Substitutions in an antibody Fv directed at a bacterial nucleotidyltransferase domain

A phenylalanine on a helix lined with glutamates was the landmark of this site on a bacterial nucleotidyltransferase domain-containing protein. The binder was an antibody Fv. Every structure and every effect on binding described here was predicted by computer, and none was measured.

The target sequence was: MKFGLTDKELKQLQNKVIQPLRDRGARVWVFGSRARGDHKKFSDLDILFEVPIDRELEPGFLFEIKSEMEDSNFPYKVDLVDSKSLAESYRAGVEAERVEA

The starting Fv was: VH: EVQLVESGPALVKPTQTLTLTCSFSGFSLSTSKLYASWIRQPPGKALEWLALILSSRKKEYITYSSSLKTRLTISKDTSKSQVVLTMTNMDPVDTATYYCARVDSKLMLFGIVFDLWGRGTLVTVSS VL: QPVLTQPPSASGTPGQRVTISCSGSSSNFGIYSVSWYQQVPGTAPKLLIYGNSNRPSGVPDRFSGSKSATSASLAISGLQSEDEADYYCAANDPISRSDIVFGGGTKLTVL

Structure prediction before any mutation:
Amino acid sequence: MKFGLTDKELKQLQNKVIQPLRDRGARVWVFGSRARGDHKKFSDLDILFEVPIDRELEPGFLFEIKSEMEDSNFPYKVDLVDSKSLAESYRAGVEAERVEA
Amino acid sequence: EVQLVESGPALVKPTQTLTLTCSFSGFSLSTSKLYASWIRQPPGKALEWLALILSSRKKEYITYSSSLKTRLTISKDTSKSQVVLTMTNMDPVDTATYYCARVDSKLMLFGIVFDLWGRGTLVTVSS
Amino acid sequence: QPVLTQPPSASGTPGQRVTISCSGSSSNFGIYSVSWYQQVPGTAPKLLIYGNSNRPSGVPDRFSGSKSATSASLAISGLQSEDEADYYCAANDPISRSDIVFGGGTKLTVL
């Protein structure tokens, strides 16, 4: 199972999070324990995204994505991290472990 | 069918606090996302955005016009299916028609879009 | 401050195509989508166009929108007398990022 997700869970993530971000020109990765493969049964799903430098996501865009996931039966907490907000001290570690979604 | 109705005083004196209520009919706030905004229009002038609330079951996101934010508060009252705007220290230049509008959650991926508007309520600020 | 700039007025005769422009004062105008609203005098605004070029259900296909890096346009083909109204563009302000900004409005007269 990719990222410790069932095929149904992965399809939900693809449709509600990954594809909407990619439609806005973002690159999207999973990082953290689910990318390393050392996650626990209910570990958070950590998502990193990067929008081209000349673009920004519309205000409320991330709110809607998070709200759609909360209203679904997706069983894990999804943490969305903008690469522009990632502290420099963590960047190398995140880049070494991340897996393209 | 969803409708928005603004209510509040037609006349406010300078320095007073304005409280406006937007009532939603045709859906329940306890089972739906509430994405709403307040916009005003001085007589004969352009539309001016005031405030936005995006509210889901577990989260809220609230923003205010940068020029007016110290005077504005927006909140929801789920039990009454209402959104409330408070604007402090009213002045004659704040005389306007005040609209509440729905932000369409289905269109959010295309930006903040006001797909349904109330009829507006005229608020006159005069001594 | 800055702001979406629209011509204050526009006119056309029935059957003509008219366009209304909306330009941003910031080099970042291209990063956010534009929406358009119609306001018949004495009434509330009505959504015409969202996401630069999409029509909501119930808006005739003679209304169309487009956007470039520096401006947006609303086009009305087959102009009709009921199209006489004020038209506003709107977008997020790329400077504040959270403000929503309306253009100054364009009064369309149908001759």
């Amino acid at each position: 199972m990719k990222f410790g997700l069932t095929d149904k869970e992965l399809k939900q993530l693809q449709n509600k999070v990954i594809q909407p971000l990619r439609d806005r020109g973002a690159r999207v990765w999973v990082f953290g324990s689910r990318a390393r493969g050392d996650h626990k049964k209910f570990s958070d799903l950590d998502i990193l995204f990067e929008v081209p430098i000349d673009r920004e996501l519309e205000p409320g865009f991330l709110f809607e994505i998070k709200s759609e996931m909360e209203d679904s039966n997706f069983p894990y907490k999804v943490d969305l991290v903008d690469s522009k907000s990632l502290a420099e001290s963590y960047r190398a570690g995140v880049e070494a472990e991340r897996v393209e979604a | 069918e969803v409708q928005l109705v603004e209510s509040g005083p037609a006349l406010v004196k300078p320095t007073q606090t304005l409280t406006l209520t937007c009532s939603f009919s045709g859906f329940s706030l306890s089972t739906s996302k509430l994405y709403a905004s307040w916009i005003r229009q001085p007589p004969g002038k352009a539309l001016e955005w005031l405030a936005l609330i995006l509210s889901s079951r577990k989260k809220e996101y609230i923003t205010y016009s940068s020029s007016l934010k110290t005077r504005l508060t927006i909140s929801k009252d789920t039990s009454k299916s209402q959104v409330v705007l408070t604007m402090t220290n009213m002045d004659p230049v704040d005389t306007a028609t005040y609209y509440c509008a729905r932000v369409d959650s289905k269109l959010m991926l295309f930006g903040i879009v006001f797909d349904l508007w109330g009829r507006g309520t005229l608020v006159t600020v005069s001594s | 401050q800055p702001v979406l700039t629209q011509p204050p007025s526009a006119s056309g005769t029935p059957g003509q195509r008219v366009t209304i422009s909306c330009s941003g004062s910031s080099s970042n105008f291209g990063i956010y989508s534009v929406s358009w609203y119609q306001q018949v005098p004495g009434t509330a605004p009505k959504l015409l166009i969202y996401g630069n070029s999409n029509r909501p259900s119930g808006v005739p296909d003679r209304f169309s929108g487009s956007k470039s890096a520096t401006s947006a346009s609303l086009a009305i083909s087959g102009l009709q007398s009921e199209d006489e109204a004020d038209y506003y563009c709107a977008a997020n302000d790329p400077i504040s990022r959270s403000d929503i900004v309306f253009g100054g409005g364009t009064k369309l007269t149908v001759l």

Residues were numbered sequentially along each chain, without an antibody convention. The heavy chain surrounded the landmark, target Phe63, and reached target Glu64, Glu68 and Glu70, while the light chain met the preceding loop, from Glu56 to Pro59. Each design was made from the best so far, the incumbent, and compared with it.

The first design combined heavy-chain Leu109Trp with light-chain Arg97Ala. The leucine had packed on target Phe61, and the arginine had formed a salt bridge with target Glu56. The predicted verdict was that binding worsened, and the starting Fv remained the incumbent. No reliable pose emerged, so the added bulk and the lost charge could not be judged separately.

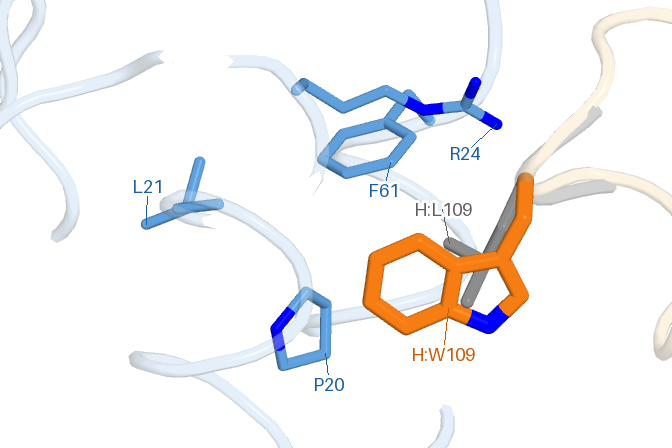
Heavy-chain Leu109Trp is laid onto the earlier pose near target Pro20, Leu21, Arg24 and Phe61, with the old side chain gray, the new one orange and target residues blue. These views use one predicted model apiece and draw its polar contacts as dashes; the text goes by what most predictions agree on, which may be fewer bonds.

Light-chain Tyr32Phe removed the hydroxyl from a CDR-L1 residue that hydrogen-bonded to target Glu56 and lay against Glu56, Glu58 and Pro59. What it produced was tighter predicted binding, and it became the incumbent. Phenylalanine kept the packing without the hydrogen bond. The ring was probably the useful part, since a hydroxyl at an interface may cost as much to strip of water as its bond repays.

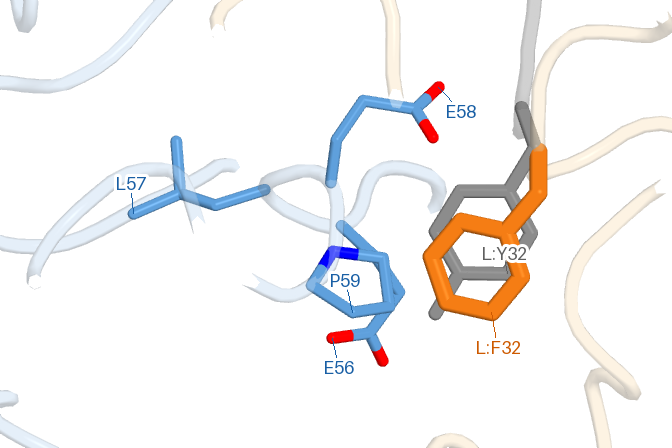
Light-chain Tyr32Phe is shown beside target Glu56, Leu57, Glu58 and Pro59.

Light-chain Phe32Met exchanged that ring, with its contacts along the target loop, for a flexible hydrophobic chain. The computed call was far worse, and phenylalanine stayed. The complex could not be modelled with confidence, but the result suggested that hydrophobicity alone was no substitute for a flat, rigid surface.

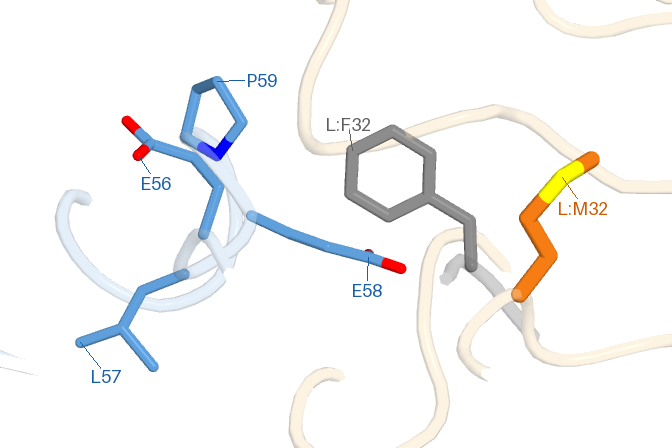
Light-chain Phe32Met is shown with target residues Glu56 through Pro59.

Heavy-chain Leu109Gln put an amide in place of the CDR-H3 leucine that touched target Phe61. Predicted binding improved, and glutamine was carried forward. It still packed on Phe61, but also lay against target Arg24 and hydrogen-bonded to it through its backbone. Neighboring heavy-chain Met108 reached Phe61 too. A neutral polar side chain plausibly suited this border between an aromatic ring and a charge.

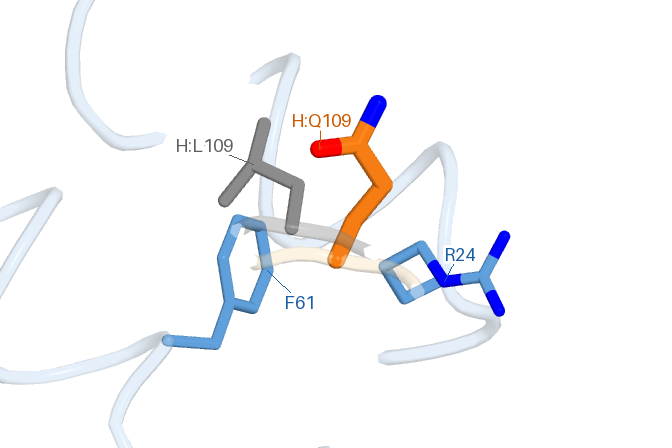
Heavy-chain Leu109Gln is shown with target Arg24 and Phe61.

Heavy-chain Leu54Val and Ser55Trp were tested together in CDR-H2, where the leucine packed on target Phe63 and the serine only grazed it. The pair gave much weaker predicted binding and was discarded. Valine still met Phe63, while tryptophan merely brushed target Ser67. The pose shifted, separating heavy-chain Tyr35 from Phe63 and breaking the salt bridge from heavy-chain Lys33 to target Glu68. Either substitution could have disturbed the fit around the ring.

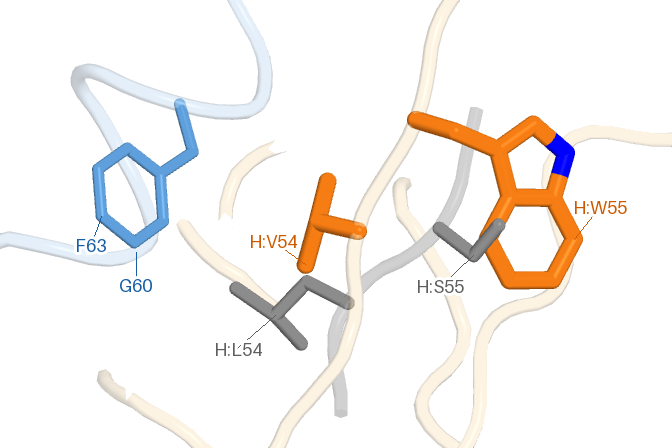
Heavy-chain Leu54Val and Ser55Trp are shown near target Gly60 and Phe63.

Light-chain Ile31Lys placed a positive charge where isoleucine had rested on target Glu56. The prediction showed little difference, so the incumbent stood. Lysine stretched along target Asp54, Arg55 and Glu56 and hydrogen-bonded to the backbone of Ile53, but light-chain Phe32 lost touch with target Pro59. The gains and the loss may have cancelled.

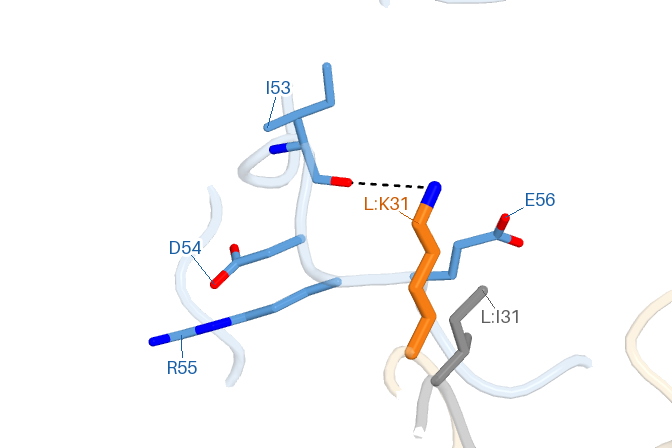
Light-chain Ile31Lys is shown with target Ile53, Asp54, Arg55 and Glu56.

Heavy-chain Gln109Glu charged the residue that packed on target Arg24 and Phe61 and made a backbone hydrogen bond to the arginine. Modelled binding worsened, and glutamine was retained. Glutamate formed a salt bridge with Arg24, yet the backbone bond disappeared, as did the contact between heavy-chain Met108 and Phe61. Holding a carboxylate beside an aromatic ring, on an already acidic target surface, may have cost more than the ion pair returned.

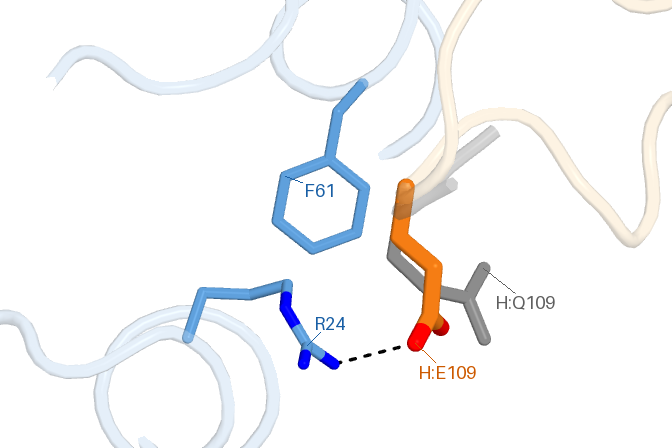
Heavy-chain Gln109Glu is shown with target Arg24 and Phe61.

Heavy-chain Lys59Tyr replaced a CDR-H2 lysine that packed on target Phe63 and formed a salt bridge with Glu70. What resulted was essentially unaltered predicted binding, and the substitution was not kept. Tyrosine touched target Phe63, Lys66, Glu70 and Lys77 and hydrogen-bonded to the backbone of Val78. Heavy-chain Ser56 and Arg57 gained hydrogen bonds to Glu70, while several contacts elsewhere lapsed. The lysine's charge thus appeared replaceable.

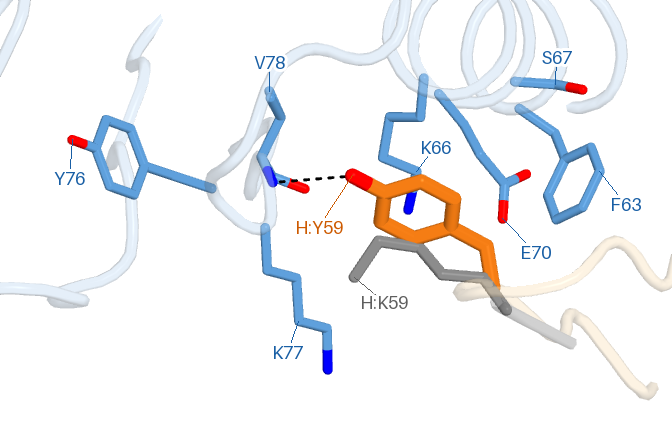
Heavy-chain Lys59Tyr is shown, with the earlier binder laid onto the new pose, near target Phe63, Lys66, Glu70, Lys77 and Val78.

Heavy-chain Lys59Asn and Glu60Asp shortened both that lysine, which spanned target Phe63 and Glu70, and a glutamate that only skimmed Phe63. The computed call was better, and both entered the incumbent. Asparagine kept the Phe63 contact and hydrogen-bonded to Glu70, while aspartate remained peripheral. Heavy-chain Ser56 and the backbone of Lys58 also bonded to Glu70, and Ser56 packed on target Ser67. Shorter side chains may have let the loop settle against the helix, although neither substitution was tested alone.

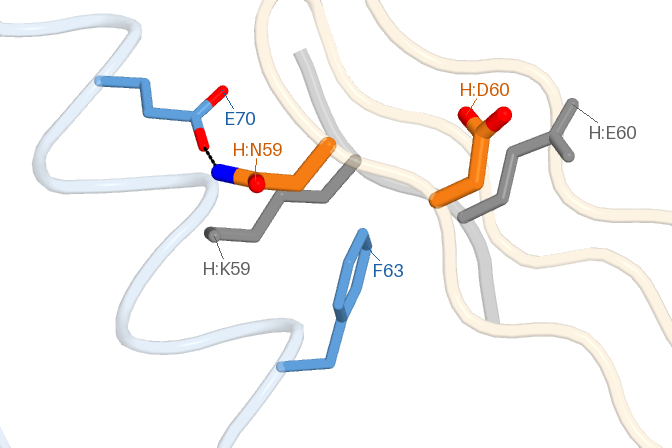
Heavy-chain Lys59Asn and Glu60Asp are shown with target Phe63 and Glu70.

Heavy-chain Lys58Ile and Met108Val introduced branched side chains in separate loops. The lysine had packed on target Glu70 and bonded to it through its backbone, and the methionine had covered target Gly60, Phe61 and Glu64. Predicted binding declined, and the pair was dropped. Both replacements kept those contacts, which left the result poorly explained, though heavy-chain Tyr35 and Ser56 lost their hold on target Ser67.

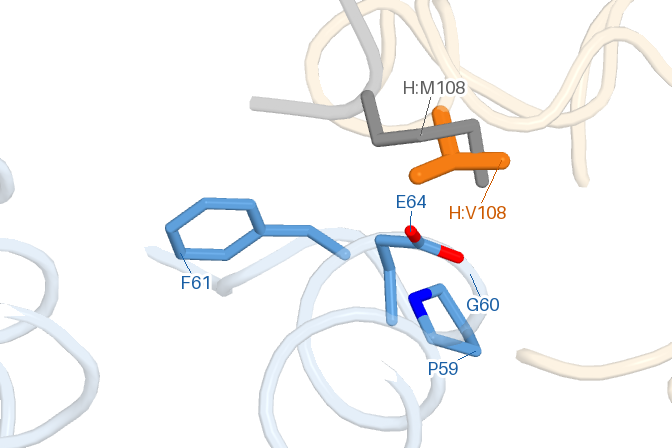
Heavy-chain Met108Val is shown with target Pro59, Gly60, Phe61 and Glu64.

Heavy-chain Lys33Gly removed the CDR-H1 side chain that formed salt bridges with target Glu64 and Glu68. It produced far weaker predicted binding, and lysine stayed. Glycine made no lasting contact, and heavy-chain Ser56 left target Phe63 and Ser67. The two glutamates lay one helical turn apart, so a single lysine pairing with both probably helped to anchor the heavy chain.

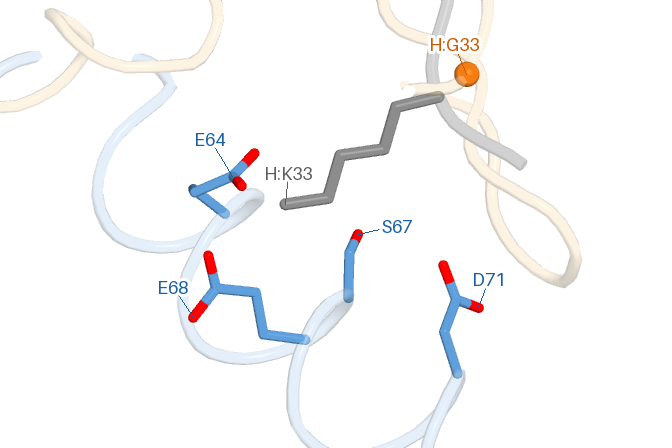
Heavy-chain Lys33Gly is shown with target Glu64, Ser67, Glu68 and Asp71.

Light-chain Phe32Val put a small branched residue in place of the ring lying on target Glu56, Glu58 and Pro59. The modelled call was worse, leaving the incumbent unchanged. Valine scarcely reached Glu58. Light-chain Ser33 lost its hydrogen bonds to that glutamate, and light-chain Asn92 parted from Pro59, suggesting that the ring also supported its neighbors' contacts.

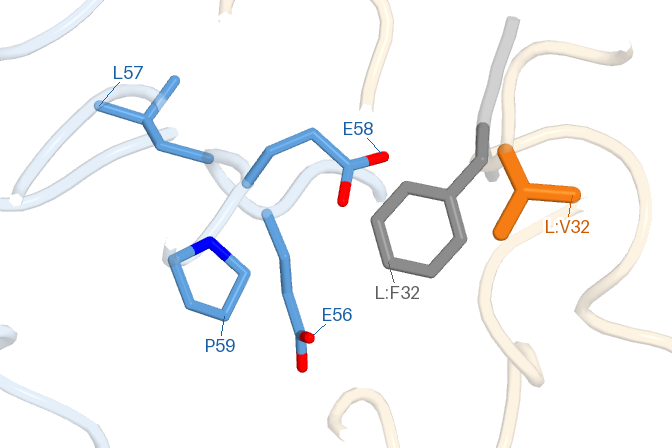
Light-chain Phe32Val is shown beside target residues Glu56 through Pro59.

Heavy-chain Ile112Thr made a CDR-H3 residue smaller and more polar at a position that had only glancing contact with target Pro59. Predicted binding worsened sharply, and isoleucine was kept. Threonine had no stable target contact, and heavy-chain Met108 came away from target Gly60. So small a direct loss hardly explained the effect, and the isoleucine may instead have supported the shape of its loop.

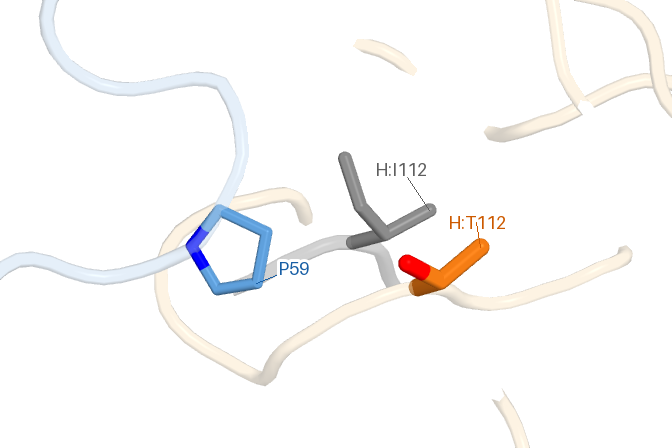
Heavy-chain Ile112Thr is shown with target Pro59.

Heavy-chain Phe110Tyr added a hydroxyl to a CDR-H3 ring at the fringe of target Arg24 and Glu58. It left predicted binding about the same and was not adopted. Tyrosine was equally peripheral, and its hydroxyl presumably remained in water.

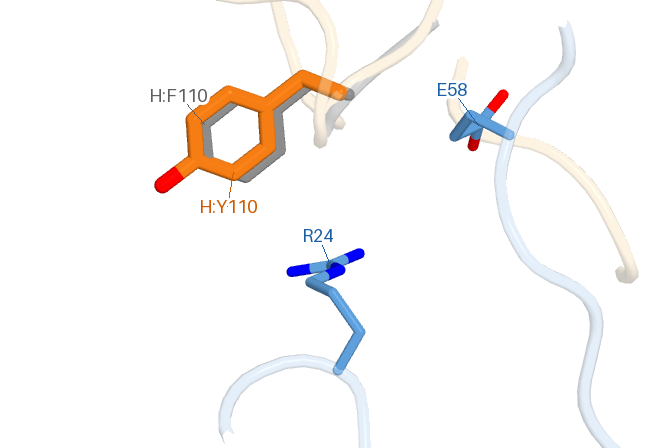
Heavy-chain Phe110Tyr is shown with target Arg24 and Glu58.

Light-chain Phe32Asp substituted a short acid for the ring that packed on target Glu56, Glu58 and Pro59. The computed call was worse, and phenylalanine remained. Aspartate made no persistent contact, and heavy-chain Lys33 exchanged its salt bridges with target Glu64 and Glu68 for one with Asp71. Loss of the ring was the likely cause, as with methionine and valine, perhaps joined here by repulsion from the loop's glutamates.

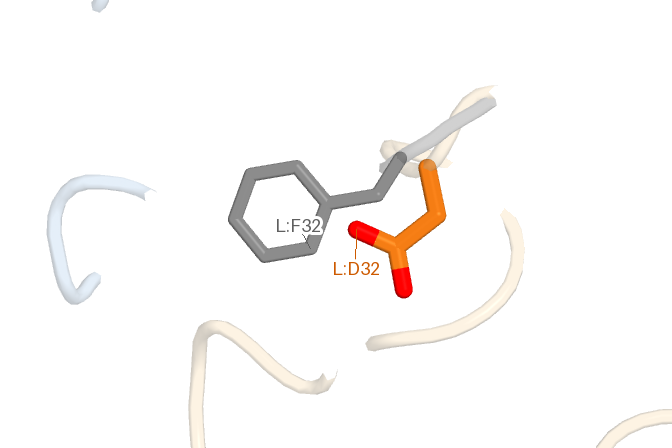
Light-chain Phe32Asp is shown with the earlier binder laid onto the new pose and no target residue near enough to draw.

Heavy-chain Arg57His altered a CDR-H2 residue that hydrogen-bonded to target Asn73 and the backbone of Glu70, and also bonded to Glu70 through its own backbone. Predicted binding worsened, so arginine stayed. Histidine simply rested on target Asp71, and the backbone of heavy-chain Lys58 lost its bond to Glu70. Arginine's reach and multiple donors probably suited the end of the helix better.

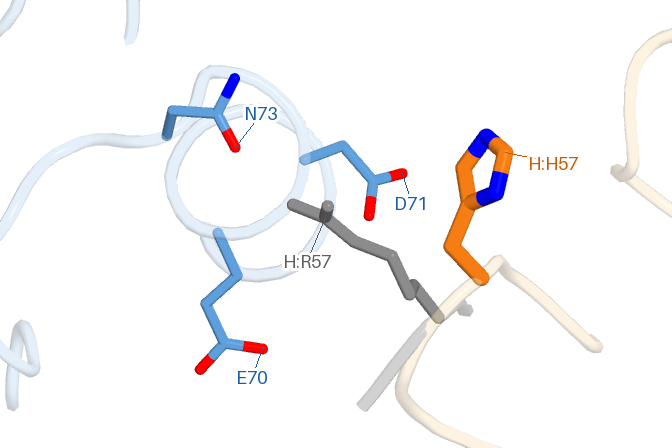
Heavy-chain Arg57His is shown with target Glu70, Asp71 and Asn73.

Heavy-chain Arg57Gly and Tyr61Phe removed the arginine bonded to target Glu70 and Asn73, along with the hydroxyl of a tyrosine packed on target Phe63. Together they produced much weaker predicted binding and were set aside. The new phenylalanine still met Phe63, but glycine held nothing, and heavy-chain Ser56 lost target Ser67 and Glu70. The histidine result made the missing arginine a likely contributor, though the hydroxyl's share was unknown.

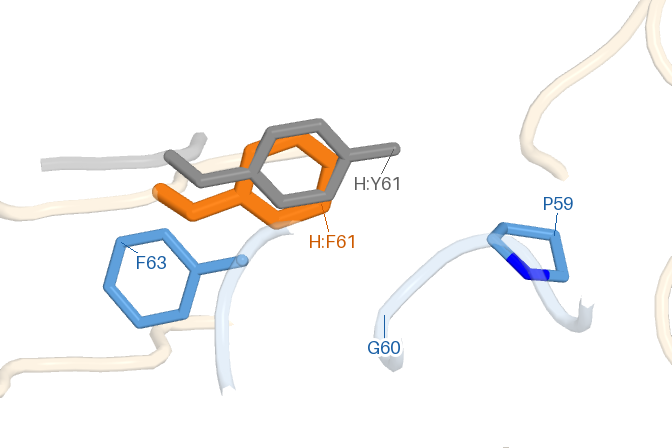
Heavy-chain Tyr61Phe is shown with target Pro59, Gly60 and Phe63.

The best design overall carried light-chain Tyr32Phe with heavy-chain Leu109Gln, Lys59Asn and Glu60Asp. It was predicted to bind far better than the starting Fv, with moderate confidence in the modelled interface.

Its sequence was: VH: EVQLVESGPALVKPTQTLTLTCSFSGFSLSTSKLYASWIRQPPGKALEWLALILSSRKNDYITYSSSLKTRLTISKDTSKSQVVLTMTNMDPVDTATYYCARVDSKLMQFGIVFDLWGRGTLVTVSS VL: QPVLTQPPSASGTPGQRVTISCSGSSSNFGIFSVSWYQQVPGTAPKLLIYGNSNRPSGVPDRFSGSKSATSASLAISGLQSEDEADYYCAANDPISRSDIVFGGGTKLTVL

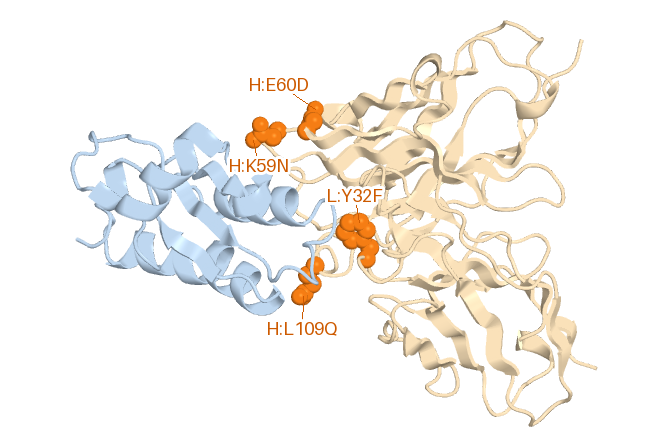
The whole final complex is shown with the target pale blue, the binder pale orange and the side chains that differ from the start as orange spheres.

Along the target helix, the predictions favored enclosing Phe63 with heavy-chain Tyr35, Leu54, Ser56, Asn59 and Tyr61, and pairing Glu64 and Glu68 with a positive charge at heavy-chain position 33. Target Glu70 was best served by a network of CDR-H2 hydrogen bonds, with asparagine at position 59, adopted alongside Asp60, and arginine at 57 reaching on to target Asn73. At target Arg24 and Phe61, neutral glutamine was preferred at heavy-chain position 109. The loop from target Glu56 to Pro59 called for an aromatic ring at light-chain position 32, preferably phenylalanine.

The predictions argued against replacing that ring with an aliphatic or acidic residue, trimming heavy-chain Lys33 or Arg57, charging heavy-chain position 109 negatively, or making the paired change at heavy-chain positions 54 and 55. They also favored keeping heavy-chain Ile112 despite its slight contact with the target. Light-chain position 31 and heavy-chain position 110 tolerated the substitutions tried, but neither offered a predicted gain.